Scientist: The target is acylphosphatase: MQLELKRDGKKMVQVKVRIYGSVQGVFFRHSARKEAERLGLTGWVRNSDDGSVEAIAEGSKDKLEEFVAWCKKGPTAAEVEKVQVEWNEADENLERFEIV

The starting minibinder is: QKIKVPITDPEVKKAAKKAFKEAEKVVEKLKGGKPVENLTAENYKEKKDFYAFFFEEDDILLMIIVDKKTGEVKVEVG

Modelled complex:
Amino acid sequence: MQLELKRDGKKMVQVKVRIYGSVQGVFFRHSARKEAERLGLTGWVRNSDDGSVEAIAEGSKDKLEEFVAWCKKGPTAAEVEKVQVEWNEADENLERFEIV
Amino acid sequence: QKIKVPITDPEVKKAAKKAFKEAEKVVEKLKGGKPVENLTAENYKEKKDFYAFFFEEDDILLMIIVDKKTGEVKVEVG
């Protein structure tokens, strides 16, 4: 059984994103971690075998919306073509934002 | 100067030399003036108006952007 934890009395939410385009080999994962840390989010990011970048982030909805908006742009050398977004309840098992 | 992806295009080689020189300067400064040895670029990407060179040295991540027309160099620290 997992206890639901709230930050500042707000419900934590999860977003899963899959980012397509010219997005690998441009420090996307490192930039995503930096952005997530700035926003106080936990989660993870990885490169997928199909050339996409996949991330899961948890935190307040407002901060997650900022994170998704950032993913649609990415770092300077990235060319983001599509971002698939899925909203879920938070698992609340994540302590930091990691590159996996 | 080493880059993990071979470069044969003379224009890319020219930009890479600028990028390596700038990257060495930035890493040396961030390491408190210690000489930089064996700096290696992980890869590069060619975009419409610029080249981007990606360096990783210990915990330091650098993207060095070289403008194709002006040769102007910009630095982004990861």

Colleague: Every structure and outcome here is a computed prediction, with nothing measured in a lab.

Scientist: The first trial is L62F, on the binder's third strand, where Leu62 only grazes target Phe27. Does binding survive intact?

Colleague: No, it is predicted to weaken, so the starting design remains the parent sequence. The variant has no reliable placement on the target. Perhaps the bulkier ring disturbs the binder's own packing.

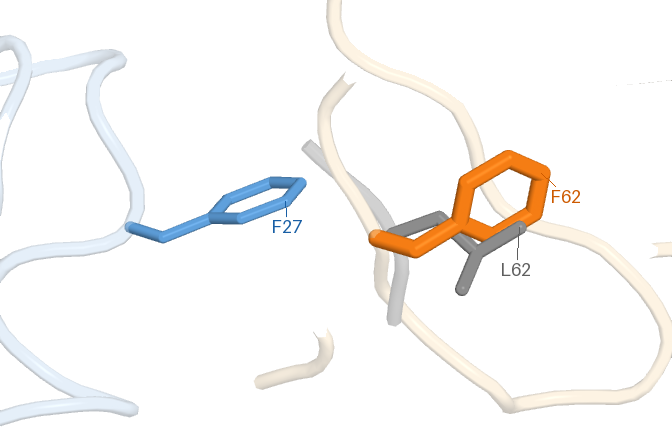
L62F beside target Phe27, with the old side chain gray, the new one orange and target residues blue. Throughout, dashed lines are the polar contacts of just the one model drawn; the description keeps to bonds found in a majority of the models.

Scientist: Ile65, on the same strand, rests against target Thr76. Would I65Y be worth keeping?

Colleague: Not especially; predicted binding barely changes, and Ile65 stays. Tyrosine reaches target Ala77 as well as Thr76, and binder Met63 meets target Phe27, but the added contact brings no clear benefit.

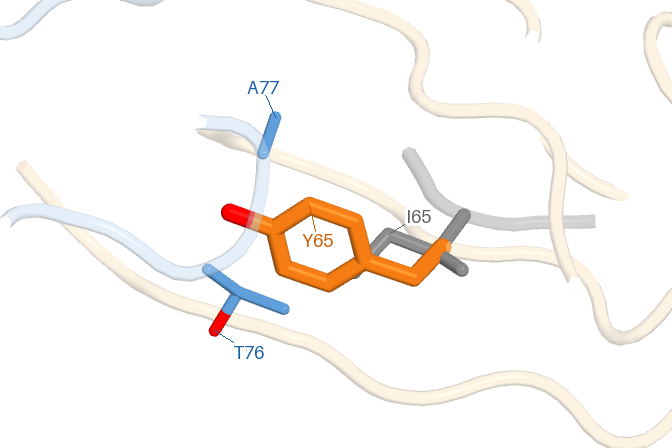
I65Y with target Thr76 and Ala77.

Scientist: Would you expect F55H with I65V to loosen the binder's hold? Phe55, on the second strand, just brushes target Phe27, while Ile65 contacts target Thr76.

Colleague: Yes, the modelled hold loosens, and both are dropped. No dependable complex emerges. One mutation adds polarity and the other shortens a hydrophobic side chain, and either could be responsible.

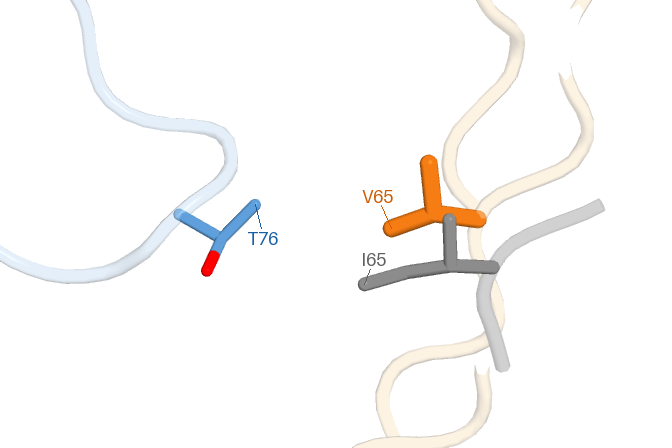
I65V with target Thr76.

Scientist: Binder Glu76, on the fourth strand, hydrogen-bonds to target Thr76. Is E76G predicted to improve on the parent sequence?

Colleague: No, it is roughly equal and is not adopted. Glycine hardly reaches Thr76, but the backbone of binder Val77 now hydrogen-bonds to that target residue, which may offset the missing side chain.

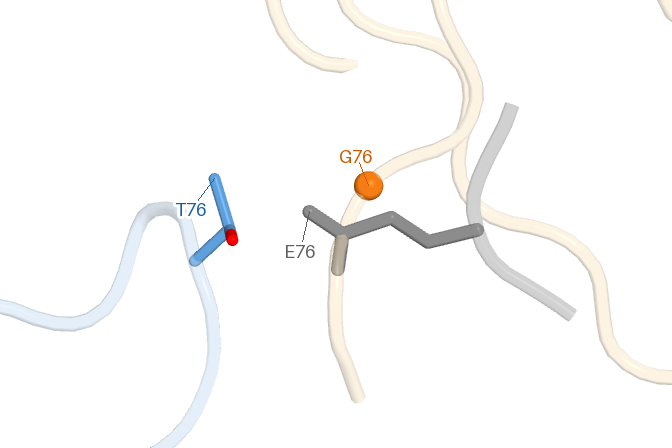
E76G with target Thr76.

Scientist: Leu61, on the third strand, lies against target Phe27 and His30. Does binding survive L61R?

Colleague: Yes, predicted binding is intact, though without a gain Leu61 stays. Arginine keeps both contacts, probably through its long hydrocarbon stem, while bringing its positive charge near that of target Arg33.

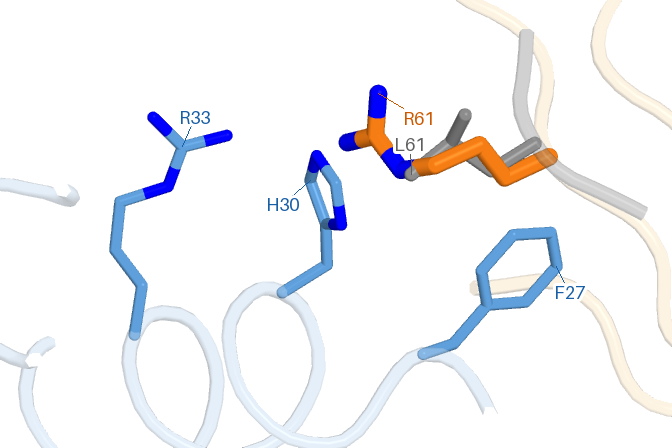
L61R with target Phe27, His30 and Arg33.

Scientist: On the second strand, Phe54 nestles against target Val26, Phe27 and Ala77, while Phe55 skims Phe27. Would F54T with F55M be worth keeping?

Colleague: No, computed binding declines, and the binder's position becomes uncertain. Threonine is probably too small to cover that hydrophobic patch, although the pair cannot separate its effect from that of F55M.

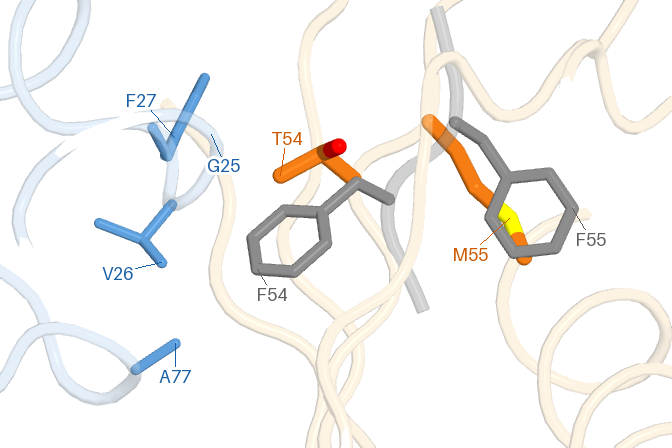
F54T and F55M with target Gly25, Val26, Phe27 and Ala77.

Scientist: Asn43, on the first strand, hydrogen-bonds to the backbone of target Gly25. Would you expect N43D to loosen the hold?

Colleague: No, the predicted hold is about the same, and the parent sequence stands. Aspartate makes no lasting target contact, while binder Met63 picks up target Ala77. The hydrogen bond seems dispensable in this setting.

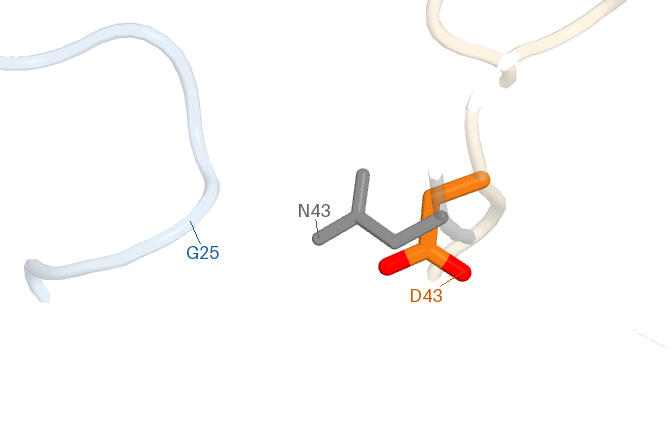
N43D with target Gly25.

Scientist: Back at binder Leu62, with its glancing contact to target Phe27, is L62A an improvement?

Colleague: No, it is predicted to be roughly equal, so Leu62 stays. Alanine also grazes Phe27, binder Met63 gains contact with that ring, and binder Asn43 loses its bond to target Gly25. Position 62 appears to accept a smaller side chain more readily than a larger one.

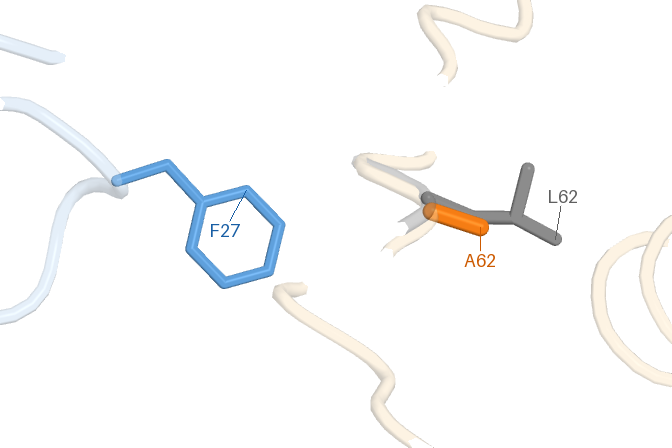
L62A with target Phe27.

Scientist: Lys47, in a binder loop, hydrogen-bonds to target Ser22 and the Ala77 backbone, lies against Ala77 and Glu79, and forms a salt bridge with Glu79. Does binding survive K47M?

Colleague: Yes, and it is predicted to improve, so K47M joins the parent sequence. Methionine still rests on target Ala77 and Glu79. Binder Lys45 leaves target Val26 and hydrogen-bonds to Ser22, at both side chain and backbone, and to the Ala77 backbone. The likely benefit is a division of labor, with Lys45 making the polar bonds and Met47 supplying the packing.

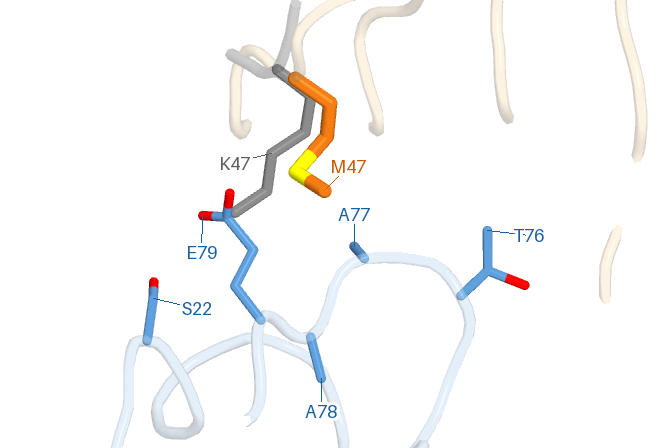
K47M with target Ser22, Thr76, Ala77, Ala78 and Glu79.

Scientist: With Met47 in place, binder Asn43 still bonds to the target's Gly25 backbone. Would N43D be worth keeping here?

Colleague: No, predicted binding declines. Aspartate again finds no steady partner, perhaps because it lacks asparagine's hydrogen-bond donor. The contacts do not explain why the same loss was harmless earlier.

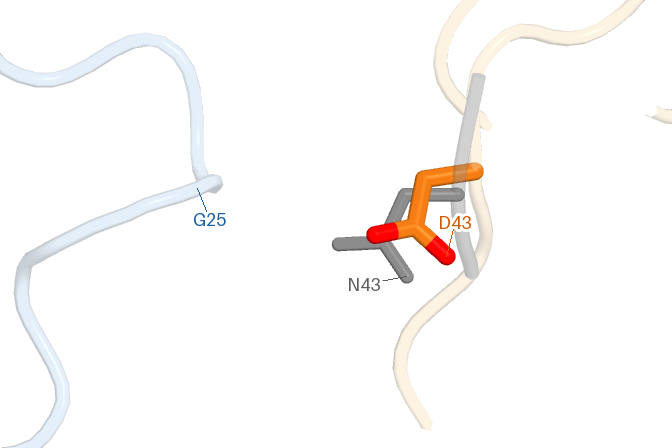
N43D with target Gly25.

Scientist: Would F55L with E76R loosen the hold? Binder Phe55 lightly touches target Phe27, and binder Glu76 bonds to target Thr76.

Colleague: Yes, the modelled hold loosens greatly, and neither is kept. There is no convincing bound arrangement. Reversing the charge at 76 could spoil its hydrogen bond, but losing the ring at 55 may also matter.

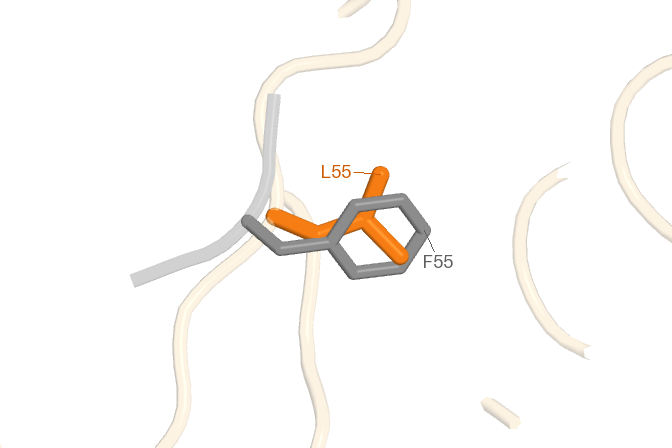
F55L, with the variant laid onto the earlier design's pose and no target residue close enough to draw.

Scientist: Binder Met47 sits against target Ala77 and Glu79, and binder Phe55 at the fringe of target Phe27. Is M47W with F55H an improvement?

Colleague: No, it is a large predicted step backward, so both are discarded. The binder cannot be placed with confidence. Tryptophan may crowd the loop, though F55H also appeared in an earlier losing pair.

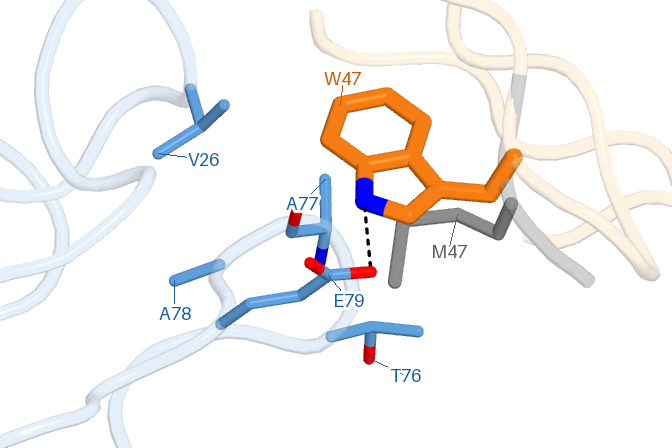
M47W with target Val26, Thr76, Ala77, Ala78 and Glu79.

Scientist: On the third strand, Leu61 contacts target Phe27 and His30, and Met63 now contacts target Ala77. Does binding survive L61H with M63S?

Colleague: Yes, and predicted binding improves greatly, so both enter the parent sequence. His61 keeps leucine's contacts and adds a hydrogen bond to target His30, while Ser63 only skims target Val26 and Phe27. Binder Glu76 now presses against target Thr76 and bonds to its backbone too.

There are also losses: binder Asn43 and Lys45 give up their bonds to the target backbone at Gly25 and Ser22, respectively, and Met47 leaves target Ala77. Histidine plausibly suits this spot by combining a flat ring with polar atoms, and the small serine may let the surfaces settle differently. Neither mutation can be credited alone.

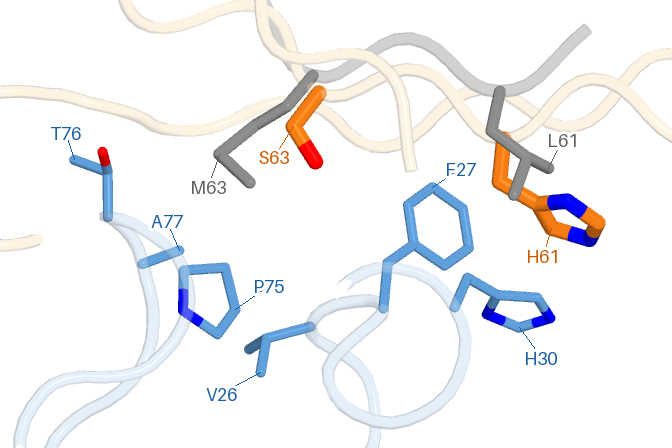
L61H and M63S with target Val26, Phe27, His30, Pro75, Thr76 and Ala77.

Scientist: Binder Phe54 still covers target Val26, Phe27 and Ala77. Would F54E be worth keeping?

Colleague: No, computed binding declines steeply, and no trustworthy complex remains. This mutation isolates position 54. The likely cost is replacing an aromatic ring with a charge that prefers water to a nonpolar patch.

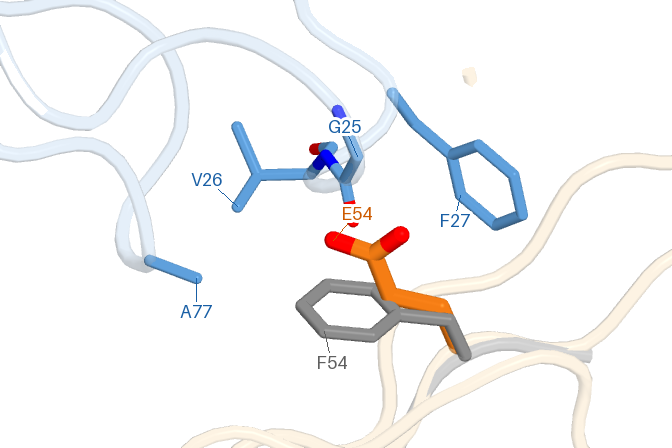
F54E laid onto the earlier design's pose, with target Gly25, Val26, Phe27 and Ala77.

Scientist: Binder Glu76 now lies against target Thr76 and bonds to its side chain and backbone. Would you expect E76L to loosen the hold?

Colleague: Yes, it is predicted to loosen sharply, so Glu76 stays. The variant has no clear bound position, and leucine's side chain cannot make either bond. Glycine was tolerated earlier, so either glutamate matters more in this parent sequence or glycine allows a backbone compensation that leucine does not.

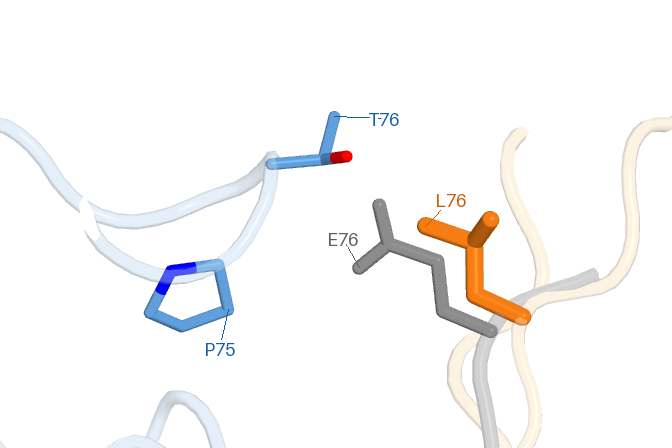
E76L with target Pro75 and Thr76.

Scientist: Lys45, on the first strand, bonds to target Ser22 and the Ala77 backbone and forms a salt bridge with Glu79. Binder Phe55 scarcely meets target Phe27. Is K45L with F55D an improvement?

Colleague: No, the prediction is a major step backward, and the parent sequence stands. How this variant would sit is unresolved. Leucine cannot supply lysine's polar interactions, and aspartate might unsettle the second strand, but their effects cannot be separated.

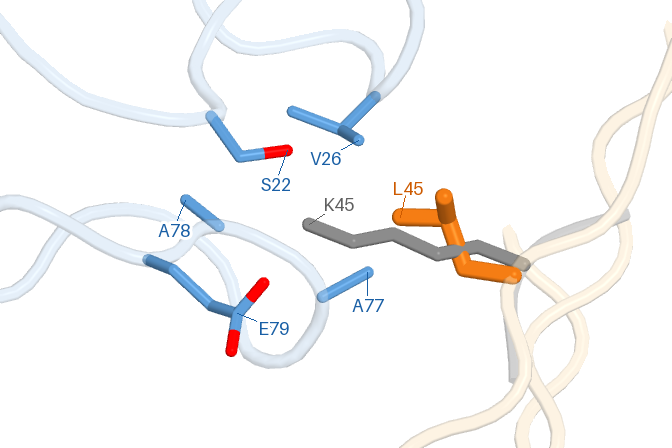
K45L laid onto the earlier design's pose, with target Ser22, Val26, Ala77, Ala78 and Glu79.

Scientist: Phe50, on the second strand, leans on target Thr76. Does binding survive F50L?

Colleague: Yes, and modelled binding improves, so F50L is carried forward. Leucine makes only faint contact with target Thr76, while binder Met47 regains target Ala77. Removing bulk may let the neighboring binder loop fit better.

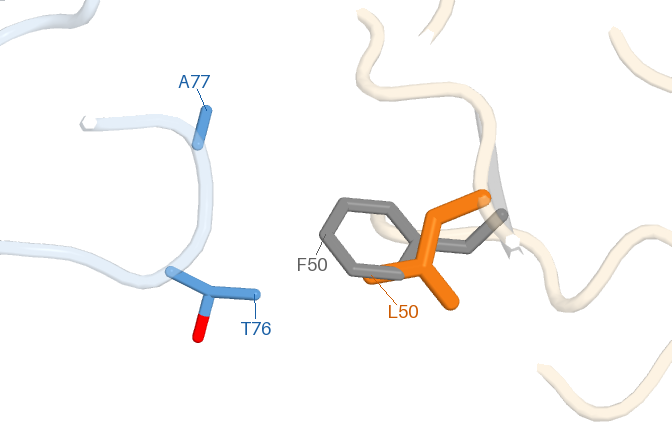
F50L with target Thr76 and Ala77.

Scientist: Binder Ile65 still rests against target Thr76. Would I65F be worth keeping?

Colleague: No, predicted binding falls a long way. The ring contacts target Thr76 and Ala77, and binder Glu76 gains target Pro75, but binder Met47 loses target Glu79. The similarly sized tyrosine was neutral in the starting design, so any crowding presumably depends on the mutations adopted since.

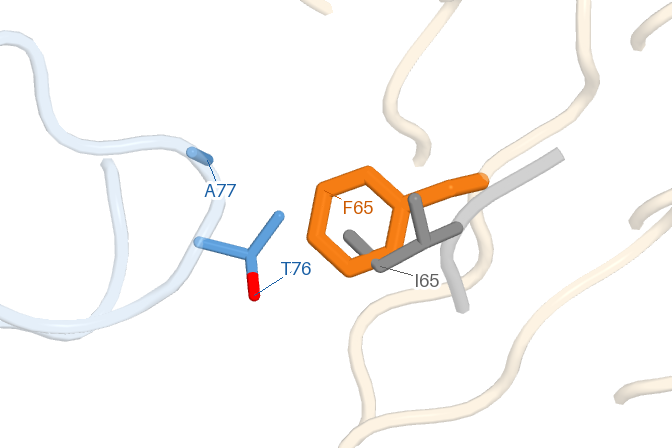
I65F with target Thr76 and Ala77.

Scientist: Would L62F with E76D loosen the hold? Binder Leu62 brushes target Phe27, and binder Glu76 both hydrogen-bonds to and lies against target Thr76.

Colleague: Yes, the expected hold is far weaker, and both are rejected. Phe62 stays marginal to the interface, while the shorter Asp76 keeps the hydrogen bonds but loses the packing. That loss may contribute, but L62F was already unfavorable by itself.

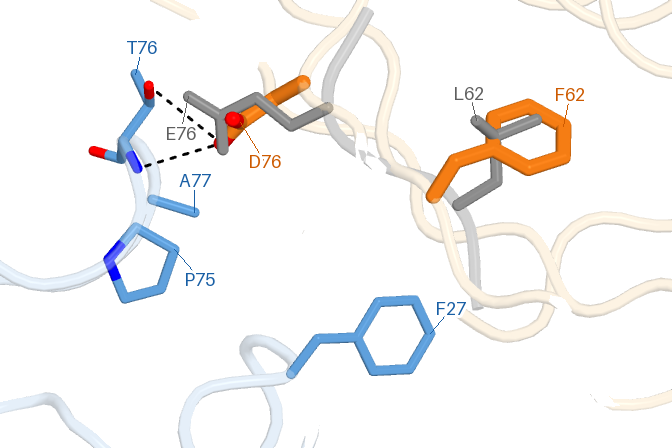
E76D and L62F with target Phe27, Pro75, Thr76 and Ala77.

Scientist: Which design comes out best overall?

Colleague: The one carrying K47M, F50L, L61H and M63S. It is predicted to bind far better than the starting design, with a confidently modelled interface.

Its sequence is: QKIKVPITDPEVKKAAKKAFKEAEKVVEKLKGGKPVENLTAENYKEMKDLYAFFFEEDDIHLSIIVDKKTGEVKVEVG

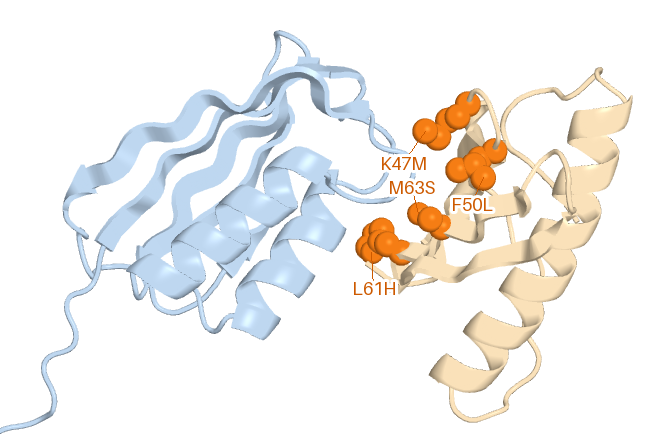
The whole final complex, with the target pale blue, the binder pale orange and side chains that differ from the start as orange spheres.

Scientist: What does this target want from a binder?

Colleague: The predictions favor a hydrophobic center with polar bonds around it. Binder Phe54 supplies an aromatic ring over target Val26, Phe27 and Ala77. A positive Lys45 engages target Ser22, Glu79 and the Ala77 backbone, beside a flexible, uncharged Met47. Binder Glu76 and a compact, hydrophobic Ile65 hold target Thr76, and binder Val77 adds a backbone hydrogen bond to target Lys34. Histidine at 61, facing target Phe27 and His30, is favored together with a small serine at 63, and leucine is preferred to phenylalanine at 50.

The predictions argue against a negative charge at binder position 54, phenylalanine at 62 and, in the later designs, phenylalanine at 65 or leucine at 76. Keeping binder Phe55 is prudent, since every variant replacing it fares worse, although each also carries a second mutation. Extra contact alone does not ensure better predicted binding, and a mutation that is harmless in one parent sequence, as N43D is, can be costly in the next.